A nanobody against a DUF1659 domain from Romboutsia

This site asks a binder to cover a greasy helix face while also satisfying the acidic side chains along it and the polar backbone of a neighbouring strand. The target was a DUF1659 domain-containing protein from Romboutsia, and the binder was a 120-residue nanobody, numbered sequentially rather than by an antibody scheme. Every structure and outcome here was computed, and none was measured.

Target sequence: MAVTVLNNPAGLRLKFDLGKDDLTGKTKVKSKTFSNVKYNASNEDVYEVASAIESLQEYPVLEVAKIDNTTLA

Starting nanobody: DVQLVESGGGLVQAGGSLGLSCAASGTISSINLMGWYRQAPGKQREMVATSLNSGLDVYADSAKGRFTISRDNAKNTVYLQMNSLKPEDTAVYYCNYIDLANRANLPSYWGQGTQVTVSS

Folding the sequences together gives this model.
């Protein structure tokens, strides 16, 4: 019996640098995940969208991740 | 330079639907990102949905399953179909265009904003 592969939409996760907490001295970070990314989107296109999102807000992006979502049956 | 003309918006009841459109004109780059951001009073502007002209669409979690972005590359126009609207969707919605061909600067352009108000 062949395994069925379902490629679900991916996520795009950006990790933002919120700066250092003056009280603790540690870097504050926040992640946002954006939805409904085509599973077969190229890494280049995903990175271009992430770069554009970074450019439109004040916090630098520390990490860009494409989160693939595959169902096996 | 790119000019953006937004249309749509208005007052709708919760559960209702509304369509937004935004046409870009001027010097259109070969690689560009067009999308919708929104800002409620006293809150930070947030991405709703954005579309790369090569066909990659990205949605905020708050829009997933309710909003659909689409574009007509021949008209350089992006659309946002908003369904199942909630009072928390109330905001000024801004069209945004980013020139991705100019990678050093990523020039961006904004529309004037259109008010969307969702009554309970």
């Amino acid at each position: 019996m062949a395994v069925t592969v379902l490629n679900n939409p991916a996520g795009l996760r950006l990790k933002f640098d919120l700066g250092k907490d003056d009280l603790t001295g540690k870097t504050k970070v926040k992640s946002k995940t954006f939805s409904n990314v085509k599973y077969n989107a190229s890494n280049e296109d995903v990175y271009e969208v992430a770069s554009a999102i970074e450019s439109l807000q004040e916090y630098p992006v520390l990490e860009v991740a494409k989160i693939d979502n595959t169902t096996l049956a | 330079d790119v000019q953006l003309v937004e249309s749509g918006g208005g007052l709708v009841q919760a559960g209702g639907s509304l369509g937004l459109s935004c046409a870009a004109s001027g010097t259109i780059s070969s690689i560009n990102l067009m999308g919708w951001y929104r800002q409620a009073p006293g809150k930070q502007r947030e991405m709703v949905a954005t579309s790369l002209n090569s066909g990659l669409d990205v949605y905020a979690d708050s829009a997933k399953g309710r909003f659909t972005i689409s574009r007509d590359n021949a008209k350089n126009t992006v659309y946002l179909q908003m369904n199942s609207l909630k009072p928390e969707d109330t905001a000024v919605y801004y069209c945004n265009y980013i020139d991705l061909a100019n990678r050093a600067n990523l020039p961006s352009y904004w529309g004037q904003g259109t008010q969307v108000t969702v009554s309970s």

In the starting model, the nanobody's CDR2 lay against target F34, D45, V46 and V49, and its Y59 paired backbone to backbone with target S35. CDR3 and the framework residues Y37 and W110 gathered around target L56, further along the helix. Each mutant was built on the best design so far, initially this one.

The first mutant, L100->G, removed a CDR3 leucine that only grazed target E48 and A52. Predicted affinity fell. The complex no longer had a reliable pose. So light a contact hardly explains that, but glycine may have left the loop too flexible.

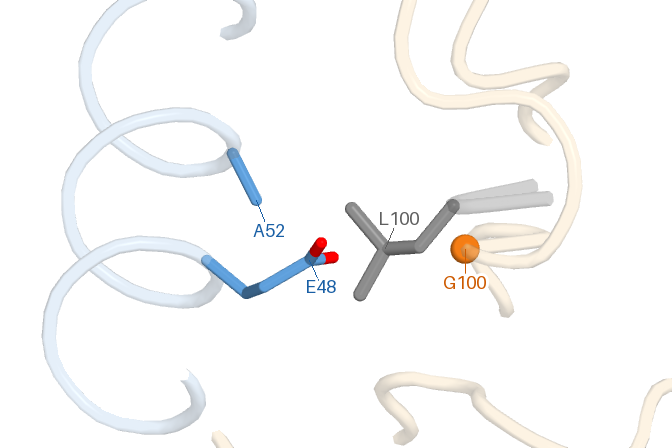
L100->G beside target E48 and A52, with the old side chain in gray, the new one in orange and target residues in blue. Only one of the repeated predictions is pictured each time, with dashes for its possible hydrogen bonds; the discussion ignores those that don't recur across predictions.

In CDR2, L52->V shortened a leucine that rested on target D45 and V49. The mutant was predicted to be a poorer binder. Its position on the target became uncertain, perhaps because valine, which branches close to the backbone, could not reach as far across the helix.

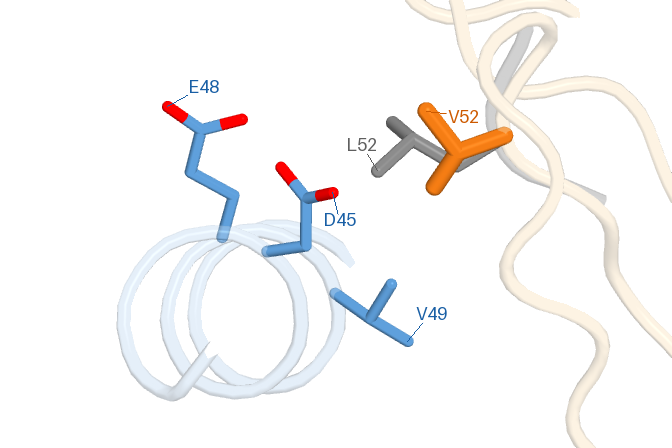
L52->V with target D45, E48 and V49.

S54->E replaced a CDR2 serine that hydrogen-bonded to target D45. The change was detrimental to modelled binding. No dependable pose emerged, and the likely trouble was that a hydrogen-bond donor had become a carboxylate facing another carboxylate.

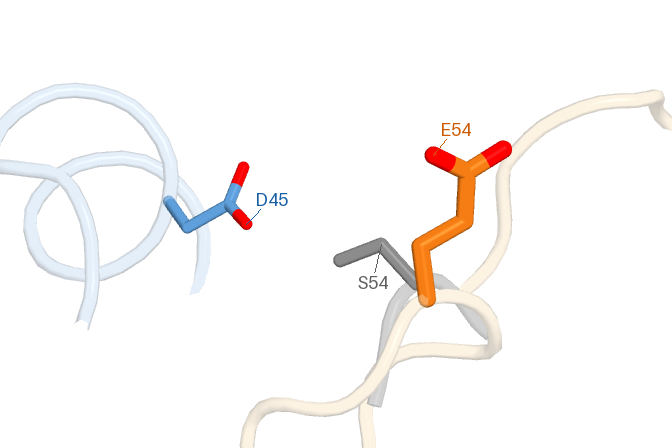
S54->E near target D45, with the mutant laid onto the earlier design's pose.

I31->R altered a CDR1 isoleucine that just brushed target E48. It greatly stabilized the predicted complex and was carried forward. The arginine formed salt bridges with target D45 and E48 and packed against the latter. Binder L100 also settled onto E48, while binder R103 stopped packing there and binder D61 lost its hydrogen bond to target S35. These acids sit about a helical turn apart, so a long cation could probably satisfy both where isoleucine had offered nothing.

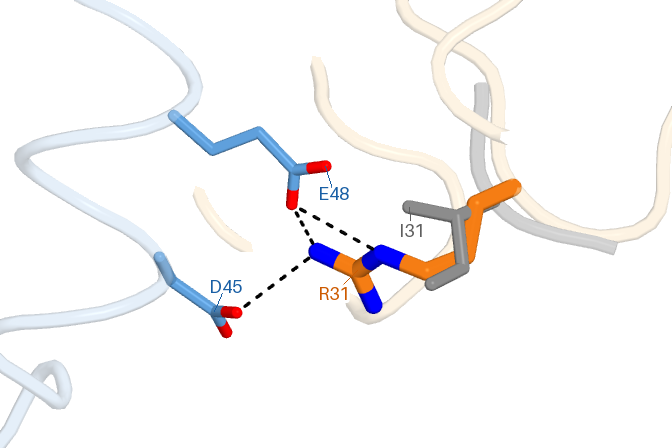
I31->R with target D45 and E48.

On that background, V58->S changed a CDR2 valine packed against target F34 and V49. Computed engagement was reduced. Serine made only glancing contact with target F34, S35 and V37, although binder L33 picked up V49. A small hydroxyl was presumably a poor filler for this nonpolar space between strand and helix.

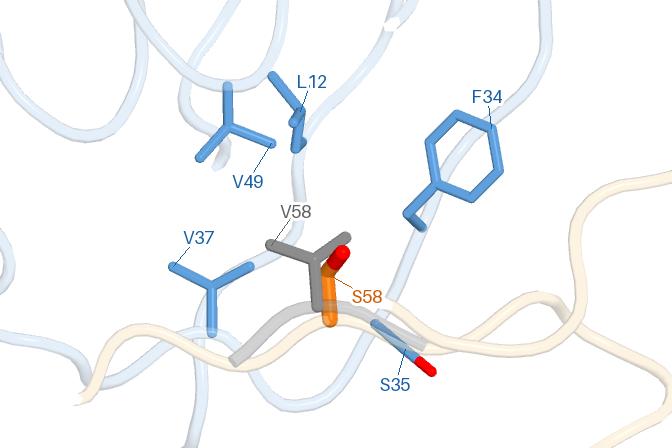
V58->S among target L12, F34, S35, V37 and V49.

S108->P changed a CDR3 serine at the fringe of target L56. Predicted affinity stayed about level, and the serine was kept. Proline packed on that leucine, and binder Y59 and R103 added contacts with target S35 and S51, respectively. The ring seemed to fit, but the extra touching brought no clear return.

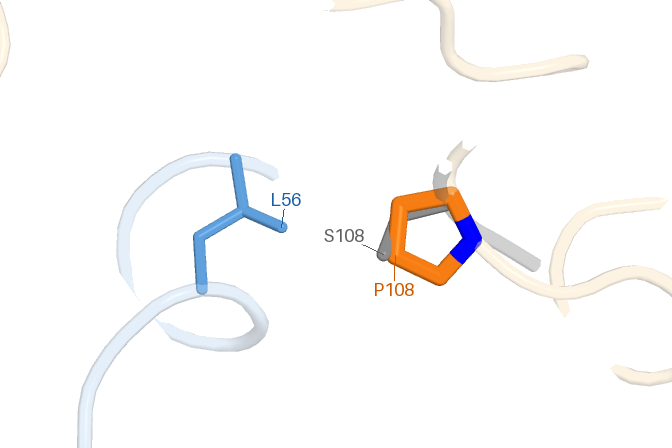
S108->P next to target L56.

L52->Q put an amide in place of the CDR2 leucine lying over target D45 and V49. Binding was predicted to be essentially unchanged, so leucine stayed. Glutamine still packed on D45 and hydrogen-bonded to target E48, while binder L106 reached target S51. However, both it and binder V58 lost their packing on V49, and binder S54 lost its bond to D45. Gains and losses may have cancelled, with glutamine supplying the reach that valine lacked.

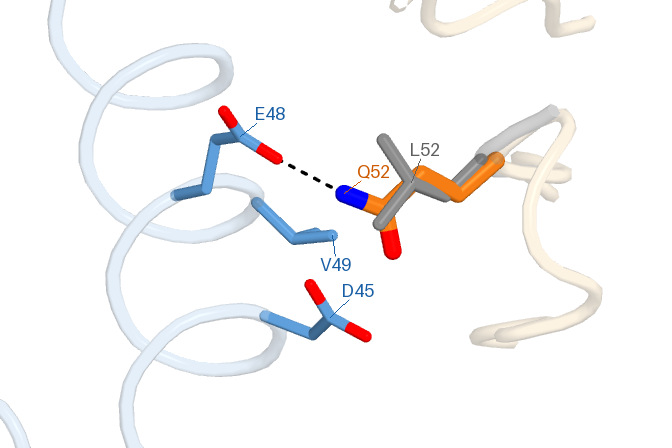
L52->Q with target D45, E48 and V49.

I98->W enlarged a CDR3 isoleucine seated on target A52 and L56. This was severely detrimental to predicted binding. The nanobody could not be placed with confidence, most likely because the indole needed more room than the helix face allowed.

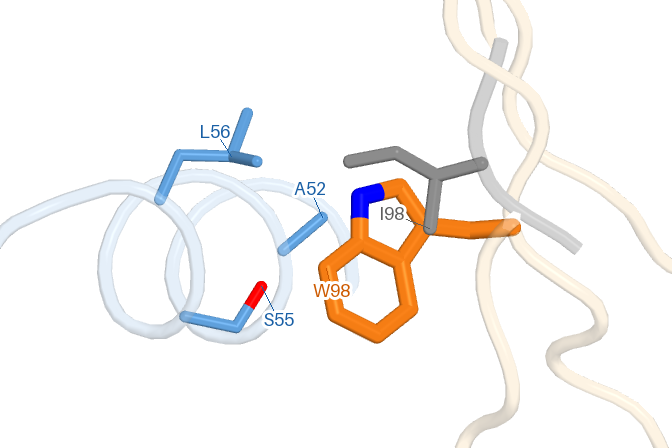
I98->W against target A52, S55 and L56.

L106->T changed a CDR3 leucine that by then only skimmed target S51 and S55. It left the modelled complex about as stable as before and was not adopted. Threonine made no persistent contact with the target, suggesting that the leucine had contributed little.

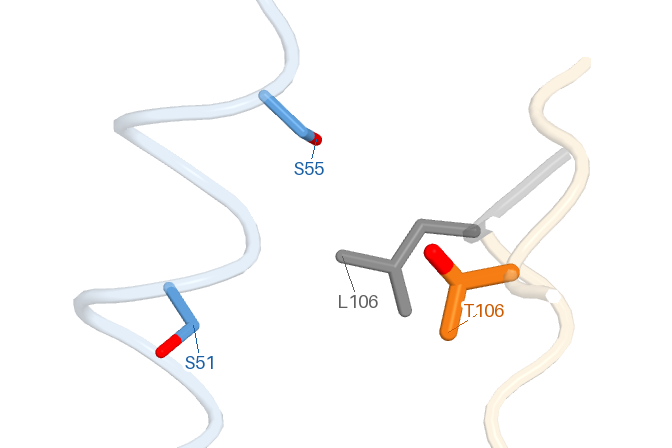
L106->T near target S51 and S55.

I98->L moved the branch point of the CDR3 side chain resting on target A52 and L56. Predicted engagement dropped relative to the best design so far. Leucine retained A52 but not target L56, and binder W110 lost its packing on that residue too. With the volume unchanged, the cost probably came from shape.

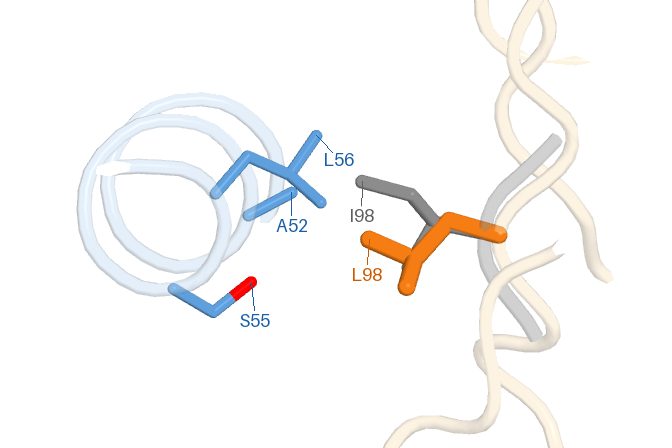
I98->L against target A52, S55 and L56.

The nanobody's own L56, in CDR2, nestled among target A41, D45, V46 and V49, and L56->R gave it a charge. Computed affinity fell sharply. No convincing pose remained. Although D45 was close, the pocket was largely nonpolar, and burying a long, charged side chain there was probably too costly.

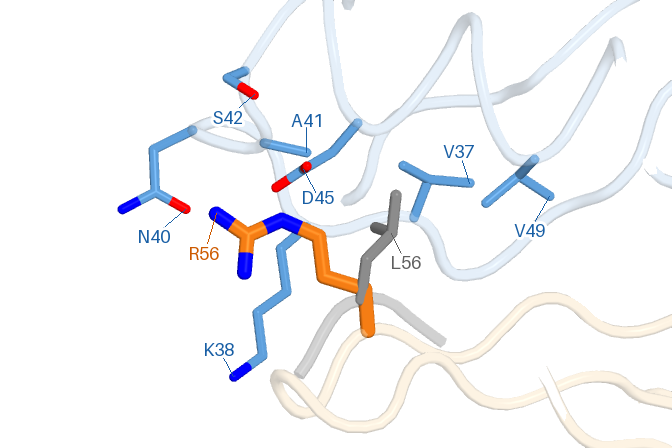
Binder L56->R amid target V37, K38, N40, A41, S42, D45 and V49.

L100->V trimmed the CDR3 leucine that now packed on target E48. The mutant was predicted to bind about as well, and leucine was retained. Valine kept the E48 contact, while binder L33 and L106 gained packing on target V49 and S51, respectively. A smaller aliphatic group apparently sufficed where glycine had not.

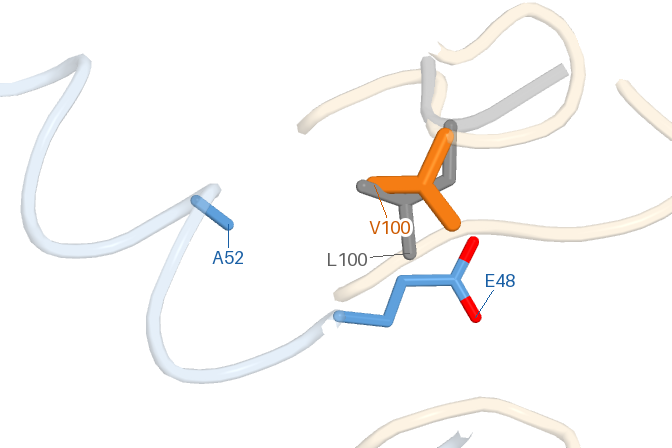
L100->V beside target E48 and A52.

S108->L placed a larger hydrophobe at the CDR3 position where serine lightly touched target L56. The change was strongly detrimental to computed binding. Yet the new leucine packed on target L56, and binder M47 gained a contact with target I53. These contacts do not account for the loss, though leucine may have crowded a spot that the compact proline could fit.

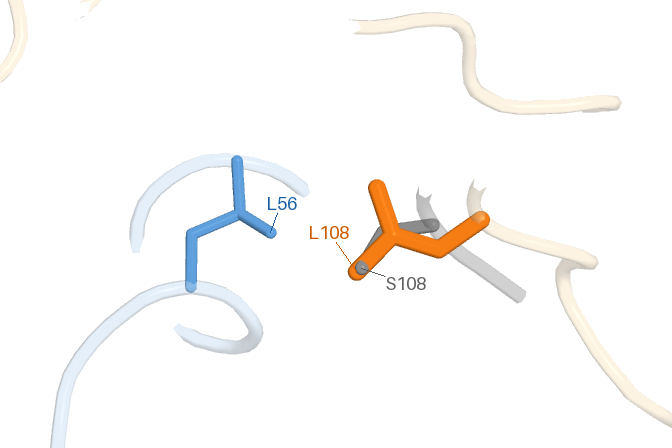
S108->L next to target L56.

G55->W added a side chain to a CDR2 glycine whose backbone hydrogen-bonded to target K38. It destabilized the predicted complex. Tryptophan kept that bond and made another to target D45, and binder L33 gained target V49, but binder S54 lost its own bond to D45. The indole may simply have displaced an existing partner while straining a turn suited to glycine.

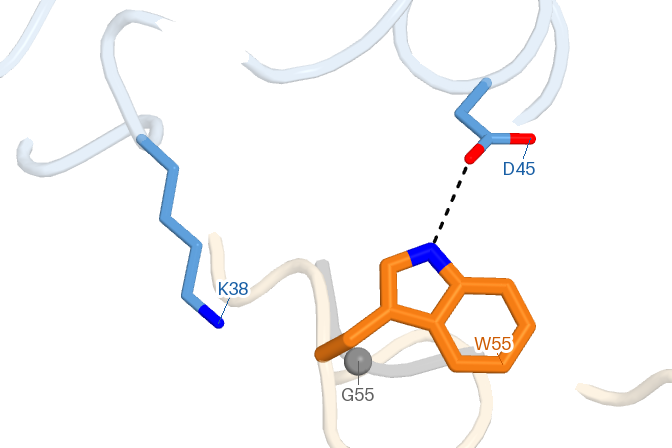
G55->W with target K38 and D45.

I98->V took a single carbon from the CDR3 isoleucine on target A52 and L56. Modelled engagement improved, and this mutant, carrying R31 and V98, became the best design so far. Valine held both contacts, and binder L106 packed on target S51. Taken with tryptophan and leucine, this suggested a tight seat that preferred a small, beta-branched residue.

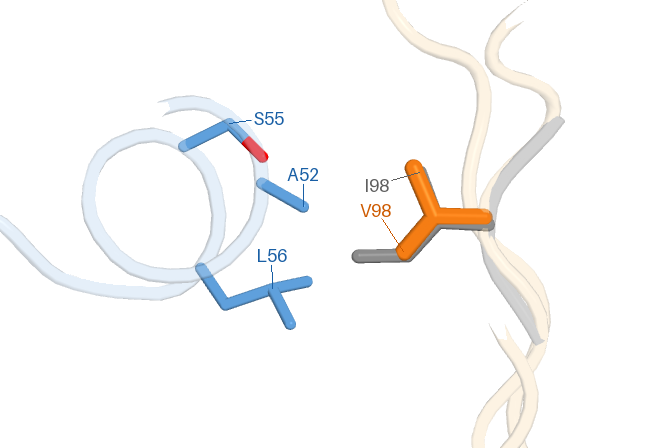
I98->V against target A52, S55 and L56.

R31->K swapped the cation in CDR1 that bridged target D45 and E48. Predicted affinity barely moved, and arginine stayed. Lysine formed the same salt bridges and packed on E48, so a positive charge on a long arm seemed to matter more than the guanidinium itself.

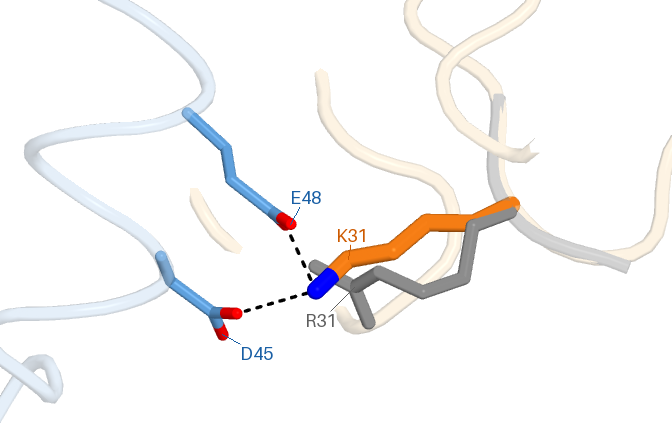
R31->K with target D45 and E48.

N96->V changed an asparagine at the base of CDR3 that packed on target L56. The mutant was predicted to be a better binder, and the change was kept. Valine held the same contact, binder L33 gained target A52, and binder L52 and L56 renewed their packing on target V49, although binder G55 lost its backbone bond to target K38. Removing a polar amide from beside a leucine probably made for a better-matched hydrophobic cluster.

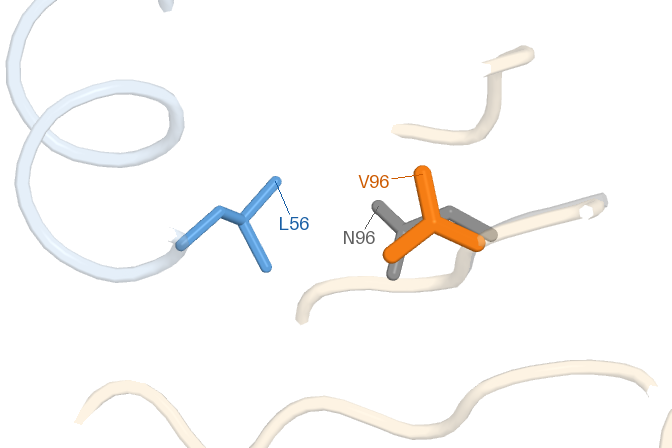
N96->V next to target L56.

With V96 in place, S54->Y replaced the CDR2 serine bonded to target D45. This was detrimental to predicted binding. Tyrosine packed on D45 and sent its hydrogen bond to target E48 instead. Since glutamate had also fared badly, the position appeared to need a short donor that could meet D45 directly.

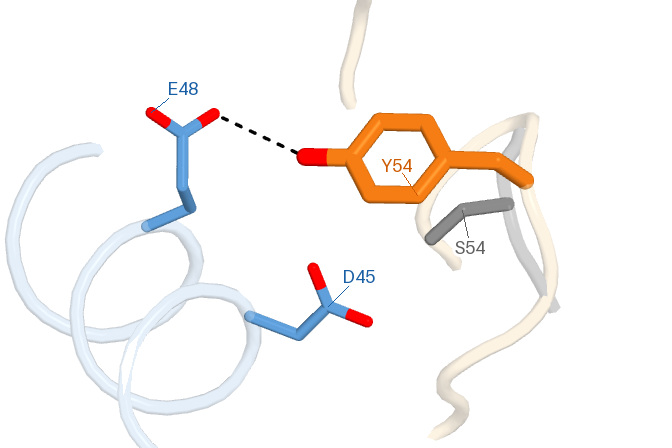
S54->Y with target D45 and E48.

L100->R introduced a charge where the CDR3 leucine lay on target E48. It destabilized the modelled complex. Arginine kept the packing and made a salt bridge to E48, but binder Y59 lost its backbone pairing with target S35, and binder K64 shifted from S35 to target N36. With binder R31 already serving E48, the new bridge probably could not repay the disturbance at the strand.

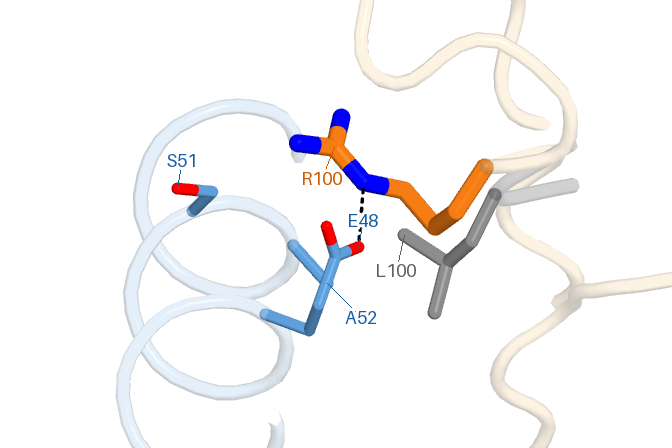
L100->R beside target E48, S51 and A52.

The best design overall combined I31->R, I98->V and N96->V. It was predicted to bind far better than the starting nanobody, and its interface was modelled with confidence.

Final nanobody: DVQLVESGGGLVQAGGSLGLSCAASGTISSRNLMGWYRQAPGKQREMVATSLNSGLDVYADSAKGRFTISRDNAKNTVYLQMNSLKPEDTAVYYCVYVDLANRANLPSYWGQGTQVTVSS

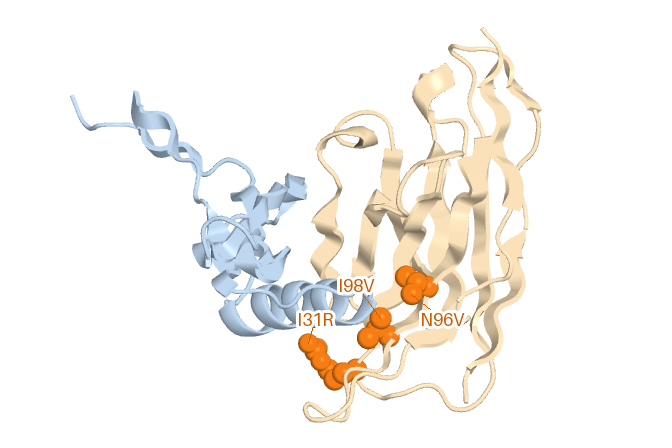
The whole final complex, with the target in pale blue, the binder in pale orange and the side chains that differ from the start as orange spheres.

For this target, the predictions favor a long cation, arginine or lysine, at binder position 31 to meet target D45 and E48, with a small hydrogen-bond donor at binder 54. They favor aliphatic residues at binder 56 and 58, over the nonpolar patch around target F34, V46 and V49, and intact backbone pairing between binder Y59 and target S35. Against target A52 and L56 they favor compact valines at binder 96 and 98, with framework Y37 and W110 alongside. Binder 52 accepts leucine or glutamine, 100 accepts leucine or valine, and 106 appears to matter little.

The predictions argue against bulk at binder 54, 55, 98 and 108, an acid facing target D45, valine at binder 52, glycine at 100, and arginine at 56 or 100. A new contact or salt bridge was no guarantee of a predicted gain, especially when an existing hydrogen bond was lost along the way.